The binder covers a mostly helical face of SarZ, an HTH-type transcriptional regulator from Ligilactobacillus acidipiscis, where aromatic and aliphatic side chains lie among charged ones. Nothing here was measured: all structures and effects on binding are computational predictions.

Target sequence: MNGKKDYELSSVESEFCFAIYFTERSLAKFFSKILKEFKLTFTQYVTLLILWQEQKPVKMSEITSHLQLGYGTTSPLFKRMGKNEWITRNYSPEDKRKVYIELTEKAKKRSSMNALKNI

Starting binder, a minibinder of 91 residues: SSALIDLLADTVKVLKKMIKNDEDSSDEEKEQQIKNLDNDFQRAKAQLERGASSPAKRMIIVFAEAVINLLPAGSDEAKSLRAQADKLMNQ

Predicted structure:
Amino acid sequence: MNGKKDYELSSVESEFCFAIYFTERSLAKFFSKILKEFKLTFTQYVTLLILWQEQKPVKMSEITSHLQLGYGTTSPLFKRMGKNEWITRNYSPEDKRKVYIELTEKAKKRSSMNALKNI
Amino acid sequence: SSALIDLLADTVKVLKKMIKNDEDSSDEEKEQQIKNLDNDFQRAKAQLERGASSPAKRMIIVFAEAVINLLPAGSDEAKSLRAQADKLMNQ
């Protein structure tokens, strides 16, 4: 299944690469100063945008697929977001590999750039 | 879909305006950024014309939301982009 797995990631990556390149190449400079004040990278901010859009817990694997994150970068990113009280990580009792990401109350209050600035 | 491409196009138009008005960039840097953005837009449009996946749709809406968050609250541009994004989310 290795070839099929790689092929499927390449197909999804192609669609997301164009959208992600818009986000990273064009937007990061406008956000960098503001996000540094809140201890967020741009990737973490996009994670929050996905969660604010869904308004429910989201599988960690779904977020990492959208952001094209490898396993080695995934756990440190969400661990730091948890330490900074943006999210909680909730493990499924039936399968500990199923991890759901949920916004904290702090993160729910800061769903806009104005809310970020006024704190 | 055509509505998704329209949202992307309108979002790119707003972002180009922001790049042109960025006082921290040289004219050469602005020209390169706009050229890159145009290239990325044309590639994304071509792929969306062949069909958008749910992940692609989500990330286009996320891109629009990020740009909206840089606009003055209540501006006509922010309201217009928000309305388009909300309509797509409710389909």

Every change is made to the binder and judged against the working design, the best so far, which at first is the starting sequence.

Problem: D40, in binder helix 2, rests against target F22 and forms a salt bridge with target R25. In your view, is D40→M predicted to make the binder stick better?

Solution: No, predicted binding is much worse, and the change is dropped. The complex has no reliable arrangement to inspect. Methionine cannot pair with arginine's charge, so losing a polar anchor is a plausible cause.

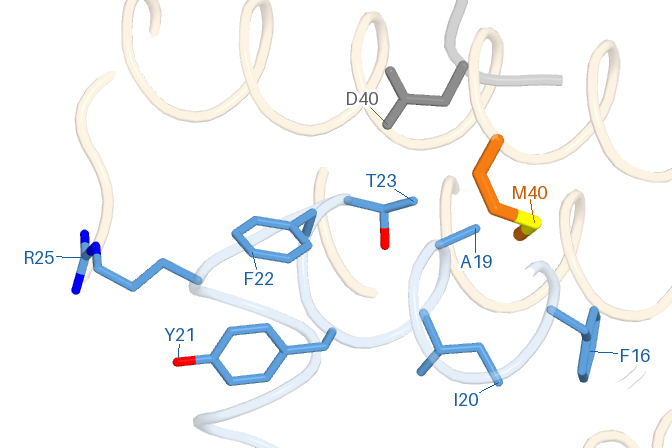
D40→M near target F22 and R25, with the old side chain gray, the new one orange and target residues blue. The close-ups each come from a single predicted structure, whose polar contacts are dashed; the text counts only contacts that most of the models share.

Problem: R58, in binder helix 3, forms salt bridges with target E54 and E62 and a hydrogen bond with target H66. Is the R58→F variant expected to hold on more tightly?

Solution: Seemingly not; its predicted grip loosens sharply, so R58 stays. No trustworthy placement emerges. A phenyl ring offers neither charge nor hydrogen bond donors, which probably makes it a poor partner for this acidic patch.

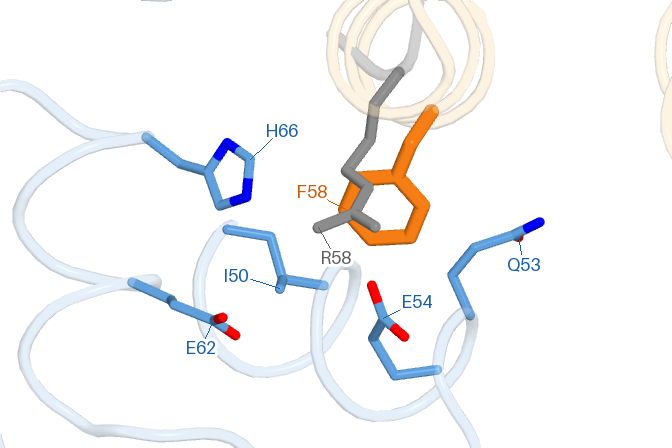
R58→F beside target E54, E62 and H66.

Problem: A66, in binder helix 3, sits against target F31. What does A66→S do to predicted affinity?

Solution: Computed affinity falls steeply, and alanine is kept. Serine still meets F31, but farther along the helix, binder R58 loses its salt bridge to target E62 and binder P55 leaves target H66. A hydroxyl may be costly to bury beside an aromatic ring, and serine also favors helices less than alanine does.

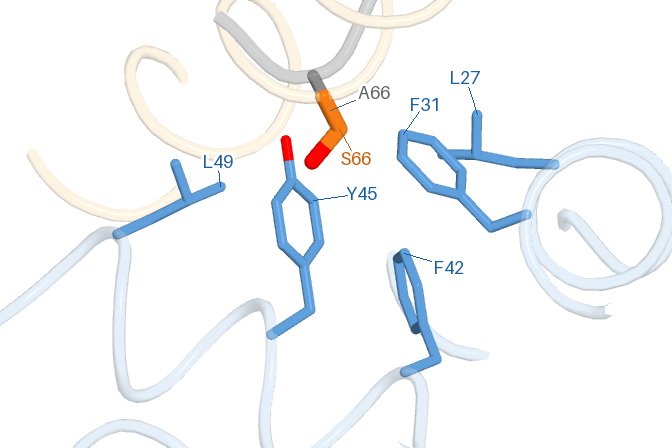
A66→S among target L27, F31 and Y45.

Problem: Q47, in binder helix 2, lies against target F18. If you were choosing a variant to order, would you expect Q47→F to bind better or worse than the working design?

Solution: Worse; predicted binding drops, and the change is set aside. The new ring lies against target E15 rather than F18, and binder V62 loses touch with target I50. The ring may be too bulky here, and a glutamate is an unrewarding neighbor for it.

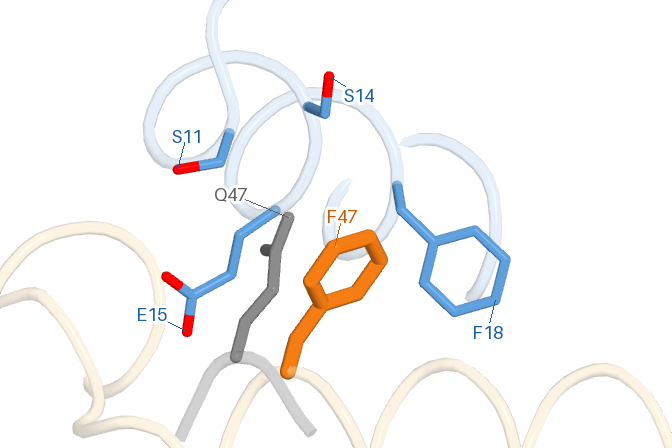
Q47→F near target E15 and F18.

Problem: A quick one. I19, in binder helix 1, leans on target F30. Does I19→A improve predicted binding?

Solution: No, it is predicted to bind worse, so I19 remains. Alanine only grazes F30, and binder D22 loses its contact with the same ring. Binder R58 gains a hydrogen bond to target Q53, but this apparently cannot make up for the missing hydrophobic cover.

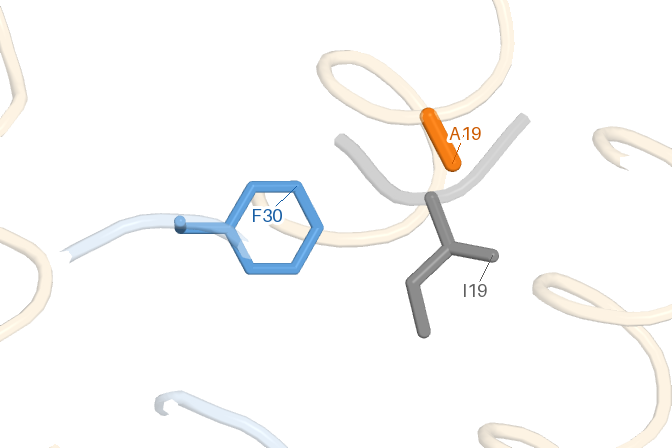
I19→A next to target F30.

Problem: A44, in binder helix 2, just brushes target F18, while L70, in helix 3, contacts target F30 and F31. Do you think A44→G with L70→F makes the modelled binder stick better?

Solution: No, the pair makes predicted binding far worse, and neither is kept. Glycine skims target F16, while the phenylalanine meets target F31, I34 and M113 but not F30. Binder L15 also leaves F30, and binder D22 loses its salt bridge to target K29. Glycine may loosen its helix, or the larger ring may displace the binder; the two effects cannot be separated.

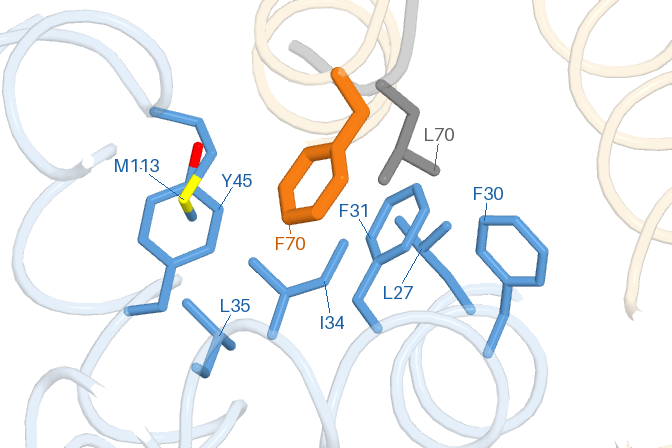
L70→F among target F30, F31, I34 and M113.

Problem: In binder helix 2, D40 touches target F22 and pairs with target R25, and Q47 touches target F18. Is a variant with D40→Q and Q47→E predicted to hold the target more tightly?

Solution: Seemingly not; its modelled grip loosens, and both changes are discarded. Q40 makes only glancing contact with target Y21, and E47 finds no lasting partner. Moving the negative charge along the helix gives up the salt bridge without replacing it, though either change could be responsible.

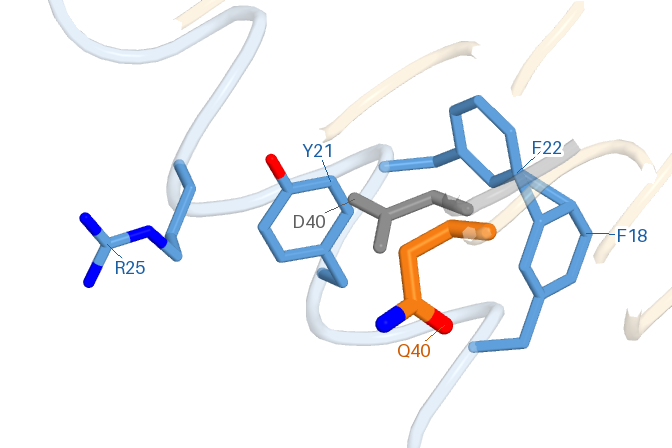
D40→Q near target Y21, F22 and R25.

Problem: Q33, in binder helix 2, hydrogen bonds to target K29, and A56, in helix 3, touches target E15. Evaluate the combined effect of Q33→E and A56→M on predicted affinity.

Solution: Predicted affinity increases, and this becomes the working design. E33 forms a salt bridge with K29, and M56 lies against target F16. The binder also shifts on the target, bringing its M59 onto target I20 and its I60 onto F16. Both the charge pairing and the added hydrophobic contact could help, so neither change can claim the gain alone.

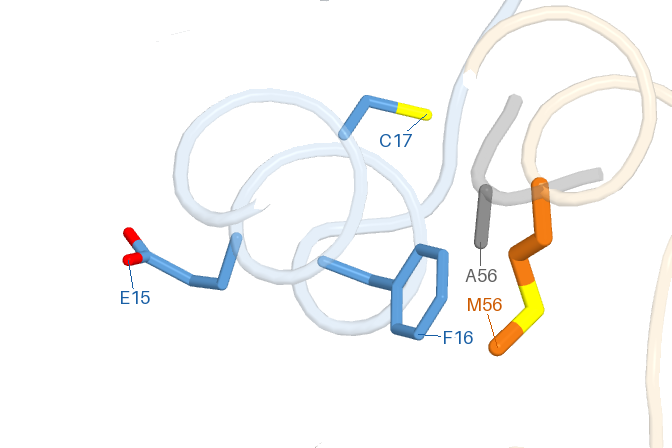
A56→M beside target E15 and F16.

Problem: In the shifted arrangement, binder D40 hydrogen bonds to target T23. Before ordering D40→S, would you expect it to bind better or worse than the working design?

Solution: Worse; computed binding drops, so D40 stays. Serine scarcely reaches target A19 and T23, and the hydrogen bond is gone, although binder M56 adds a contact with target E13. As with methionine and glutamine, the replacement seems unable to reproduce aspartate's polar contact.

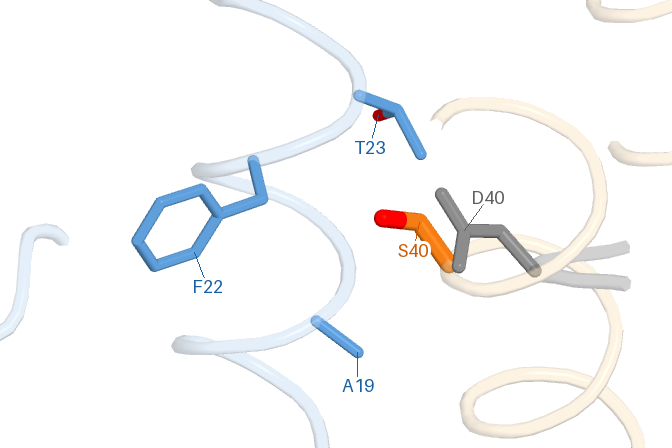
D40→S near target A19 and T23.

Problem: Binder A66 still sits against target F31. In short, does A66→V raise predicted binding?

Solution: No, it is predicted to bind much worse and is not kept. The model cannot settle on a complex. Valine is nonpolar but branched and larger, so taken with serine it suggests a tight site that suits alanine's small size, nonpolar character and preference for helices.

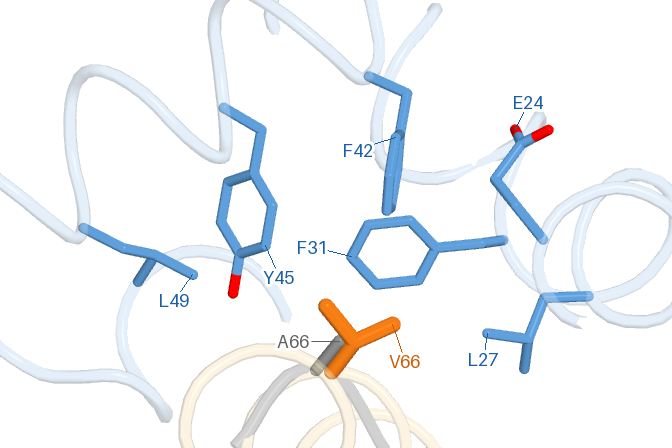
A66→V among target L27, F31, Y45 and L49.

Problem: Binder R58 keeps its links to target E54, E62 and H66 and now makes a backbone hydrogen bond with target Q53. Binder P72, in a loop, has no consistent partner. What is your view: are R58→Y and P72→Y together predicted to make the binder stick better?

Solution: No, predicted binding is far worse, and the working design stands. The binder's position is too uncertain to read contacts from. Losing arginine's charge would fit the earlier phenylalanine result, but removing the loop proline may also contribute.

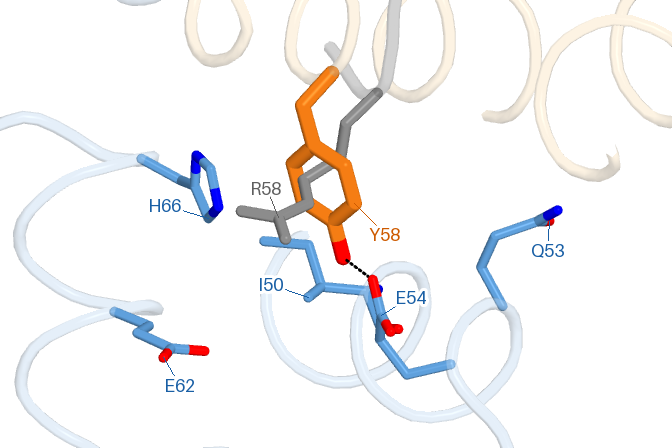
R58→Y beside target Q53, E54, E62 and H66.

Problem: F63, in binder helix 3, nestles among target I20, T23, E24 and L27. Should the F63→K variant hold on more tightly in the model?

Solution: Seemingly not; its predicted grip weakens, and F63 is retained. Lysine forms a salt bridge with E24 and still touches L27, but gives up I20 and T23. Binder R58 also loses its bridge to target E62. The new charge pair is probably worth less than the ring's broad contact.

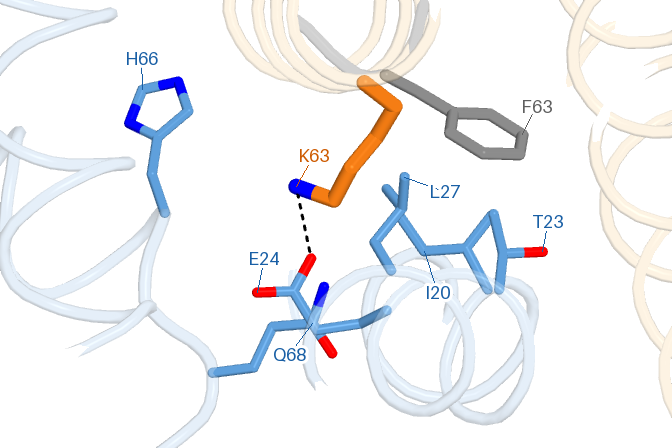
F63→K among target I20, T23, E24 and L27.

Problem: P55, near the start of binder helix 3, touches target L9, E13 and H66. Assess how P55→R affects computed affinity.

Solution: Predicted affinity decreases greatly, so proline stays. Arginine pairs with E13 and touches target F16, but leaves L9 and H66. Binder M59 and V62 also lose target I20 and I50, respectively. Compact, rigid proline may seat this helix in a way that a long, flexible side chain cannot.

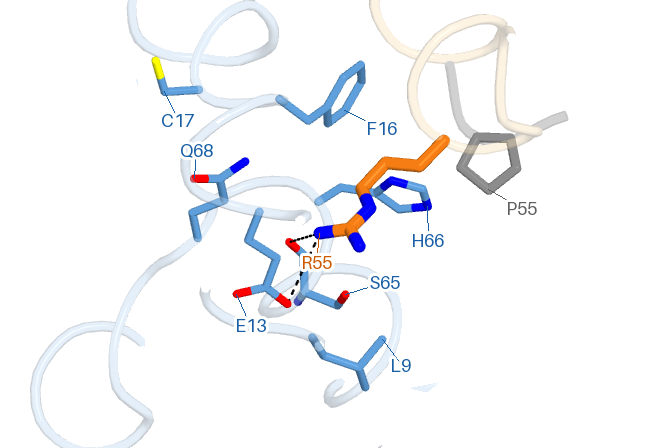
P55→R near target L9, E13, F16 and H66.

Problem: Since the shift, binder Q47 lies against target F16. With Q47→A up for ordering, is it expected to bind better or worse than the working design?

Solution: Better; predicted binding improves, and this becomes the working design. Alanine keeps the F16 contact, while binder R50 and M56 reach target V12 and binder L37 reaches target T23. A small side chain may let the surfaces settle closer. That fits the poorer results with phenylalanine and glutamate, although both came before the shift and glutamate came with a second change.

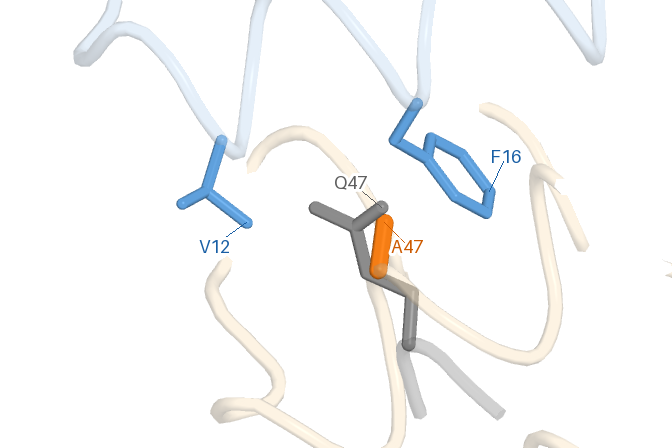
Q47→A beside target V12 and F16.

Problem: M59, in binder helix 3, contacts target I20, I50 and H66. Quickly, does M59→I improve modelled binding?

Solution: No, it is predicted to bind far worse, so M59 remains. Isoleucine keeps I20 and H66 and picks up target F16, but misses I50. Binder R58 also loses I50 and its backbone hydrogen bond with target Q53. Being hydrophobic seems insufficient here, and methionine's unbranched reach probably matters.

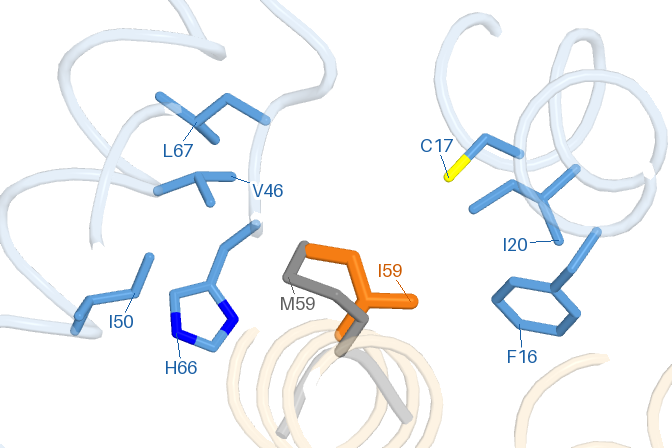
M59→I among target F16, I20, I50 and H66.

Problem: L15, in binder helix 1, rests on target L27 and F30, and N69, in helix 3, hydrogen bonds to target Y45. Would you expect L15→E with N69→L to make the binder stick better?

Solution: No, predicted binding is much worse, and neither change is adopted. No dependable complex is found. One change puts a charge against a hydrophobic patch and the other removes a hydrogen bonding group, so either or both could be at fault.

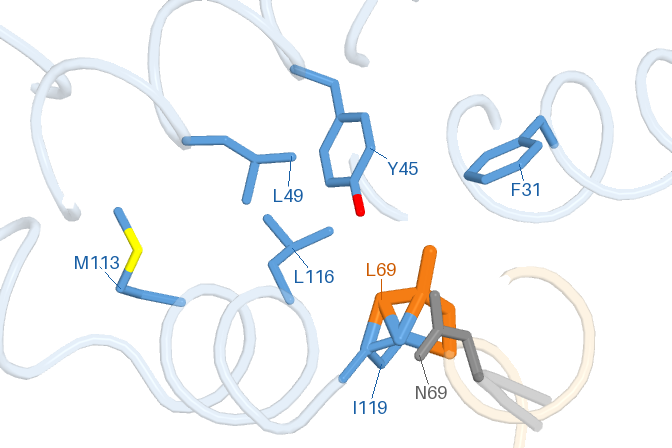
N69→L near target F31, Y45 and M113.

The best design overall carries Q33→E, Q47→A and A56→M. It is predicted to bind far better than the starting binder, and its interface is modelled with confidence.

Final sequence: SSALIDLLADTVKVLKKMIKNDEDSSDEEKEQEIKNLDNDFQRAKAALERGASSPMKRMIIVFAEAVINLLPAGSDEAKSLRAQADKLMNQ

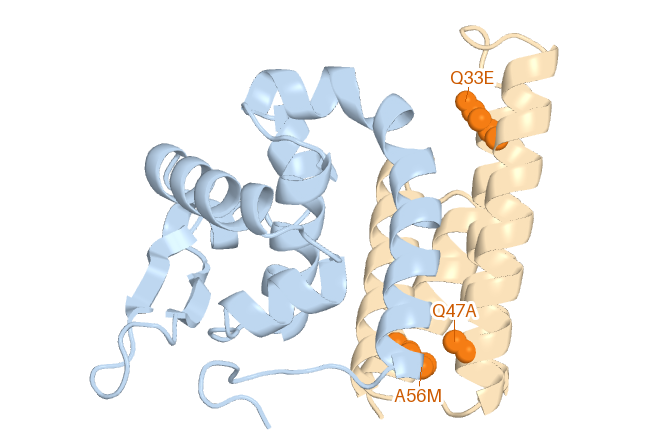
The whole final complex, with the target pale blue, the binder pale orange and the side chains that differ from the start as orange spheres.

Against this target, the predictions favor a hydrophobic center with well-matched polar contacts around it. Binder L15, I19 and L70 cover target F30, the ring of binder F63 spans target I20 to L27, and flexible binder M59 reaches target I20 and I50. Small alanines suit binder position 66, against target F31, and position 47, which joins binder M56 at target F16. Compact proline suits binder position 55.

Among the polar contacts, the predictions favor arginine at binder position 58 for target E54, E62 and H66. The best design also pairs binder D22 and E33 with target K29, and binder N69 with target Y45. Aspartate remains preferred at binder position 40, though it has no steady contact in the final model. The changes to avoid are aromatics at binder positions 47 and 58, serine or valine at 66, a shorter side chain at 19 or 59, and new salt bridges at 55 or 63 that come at the cost of close packing.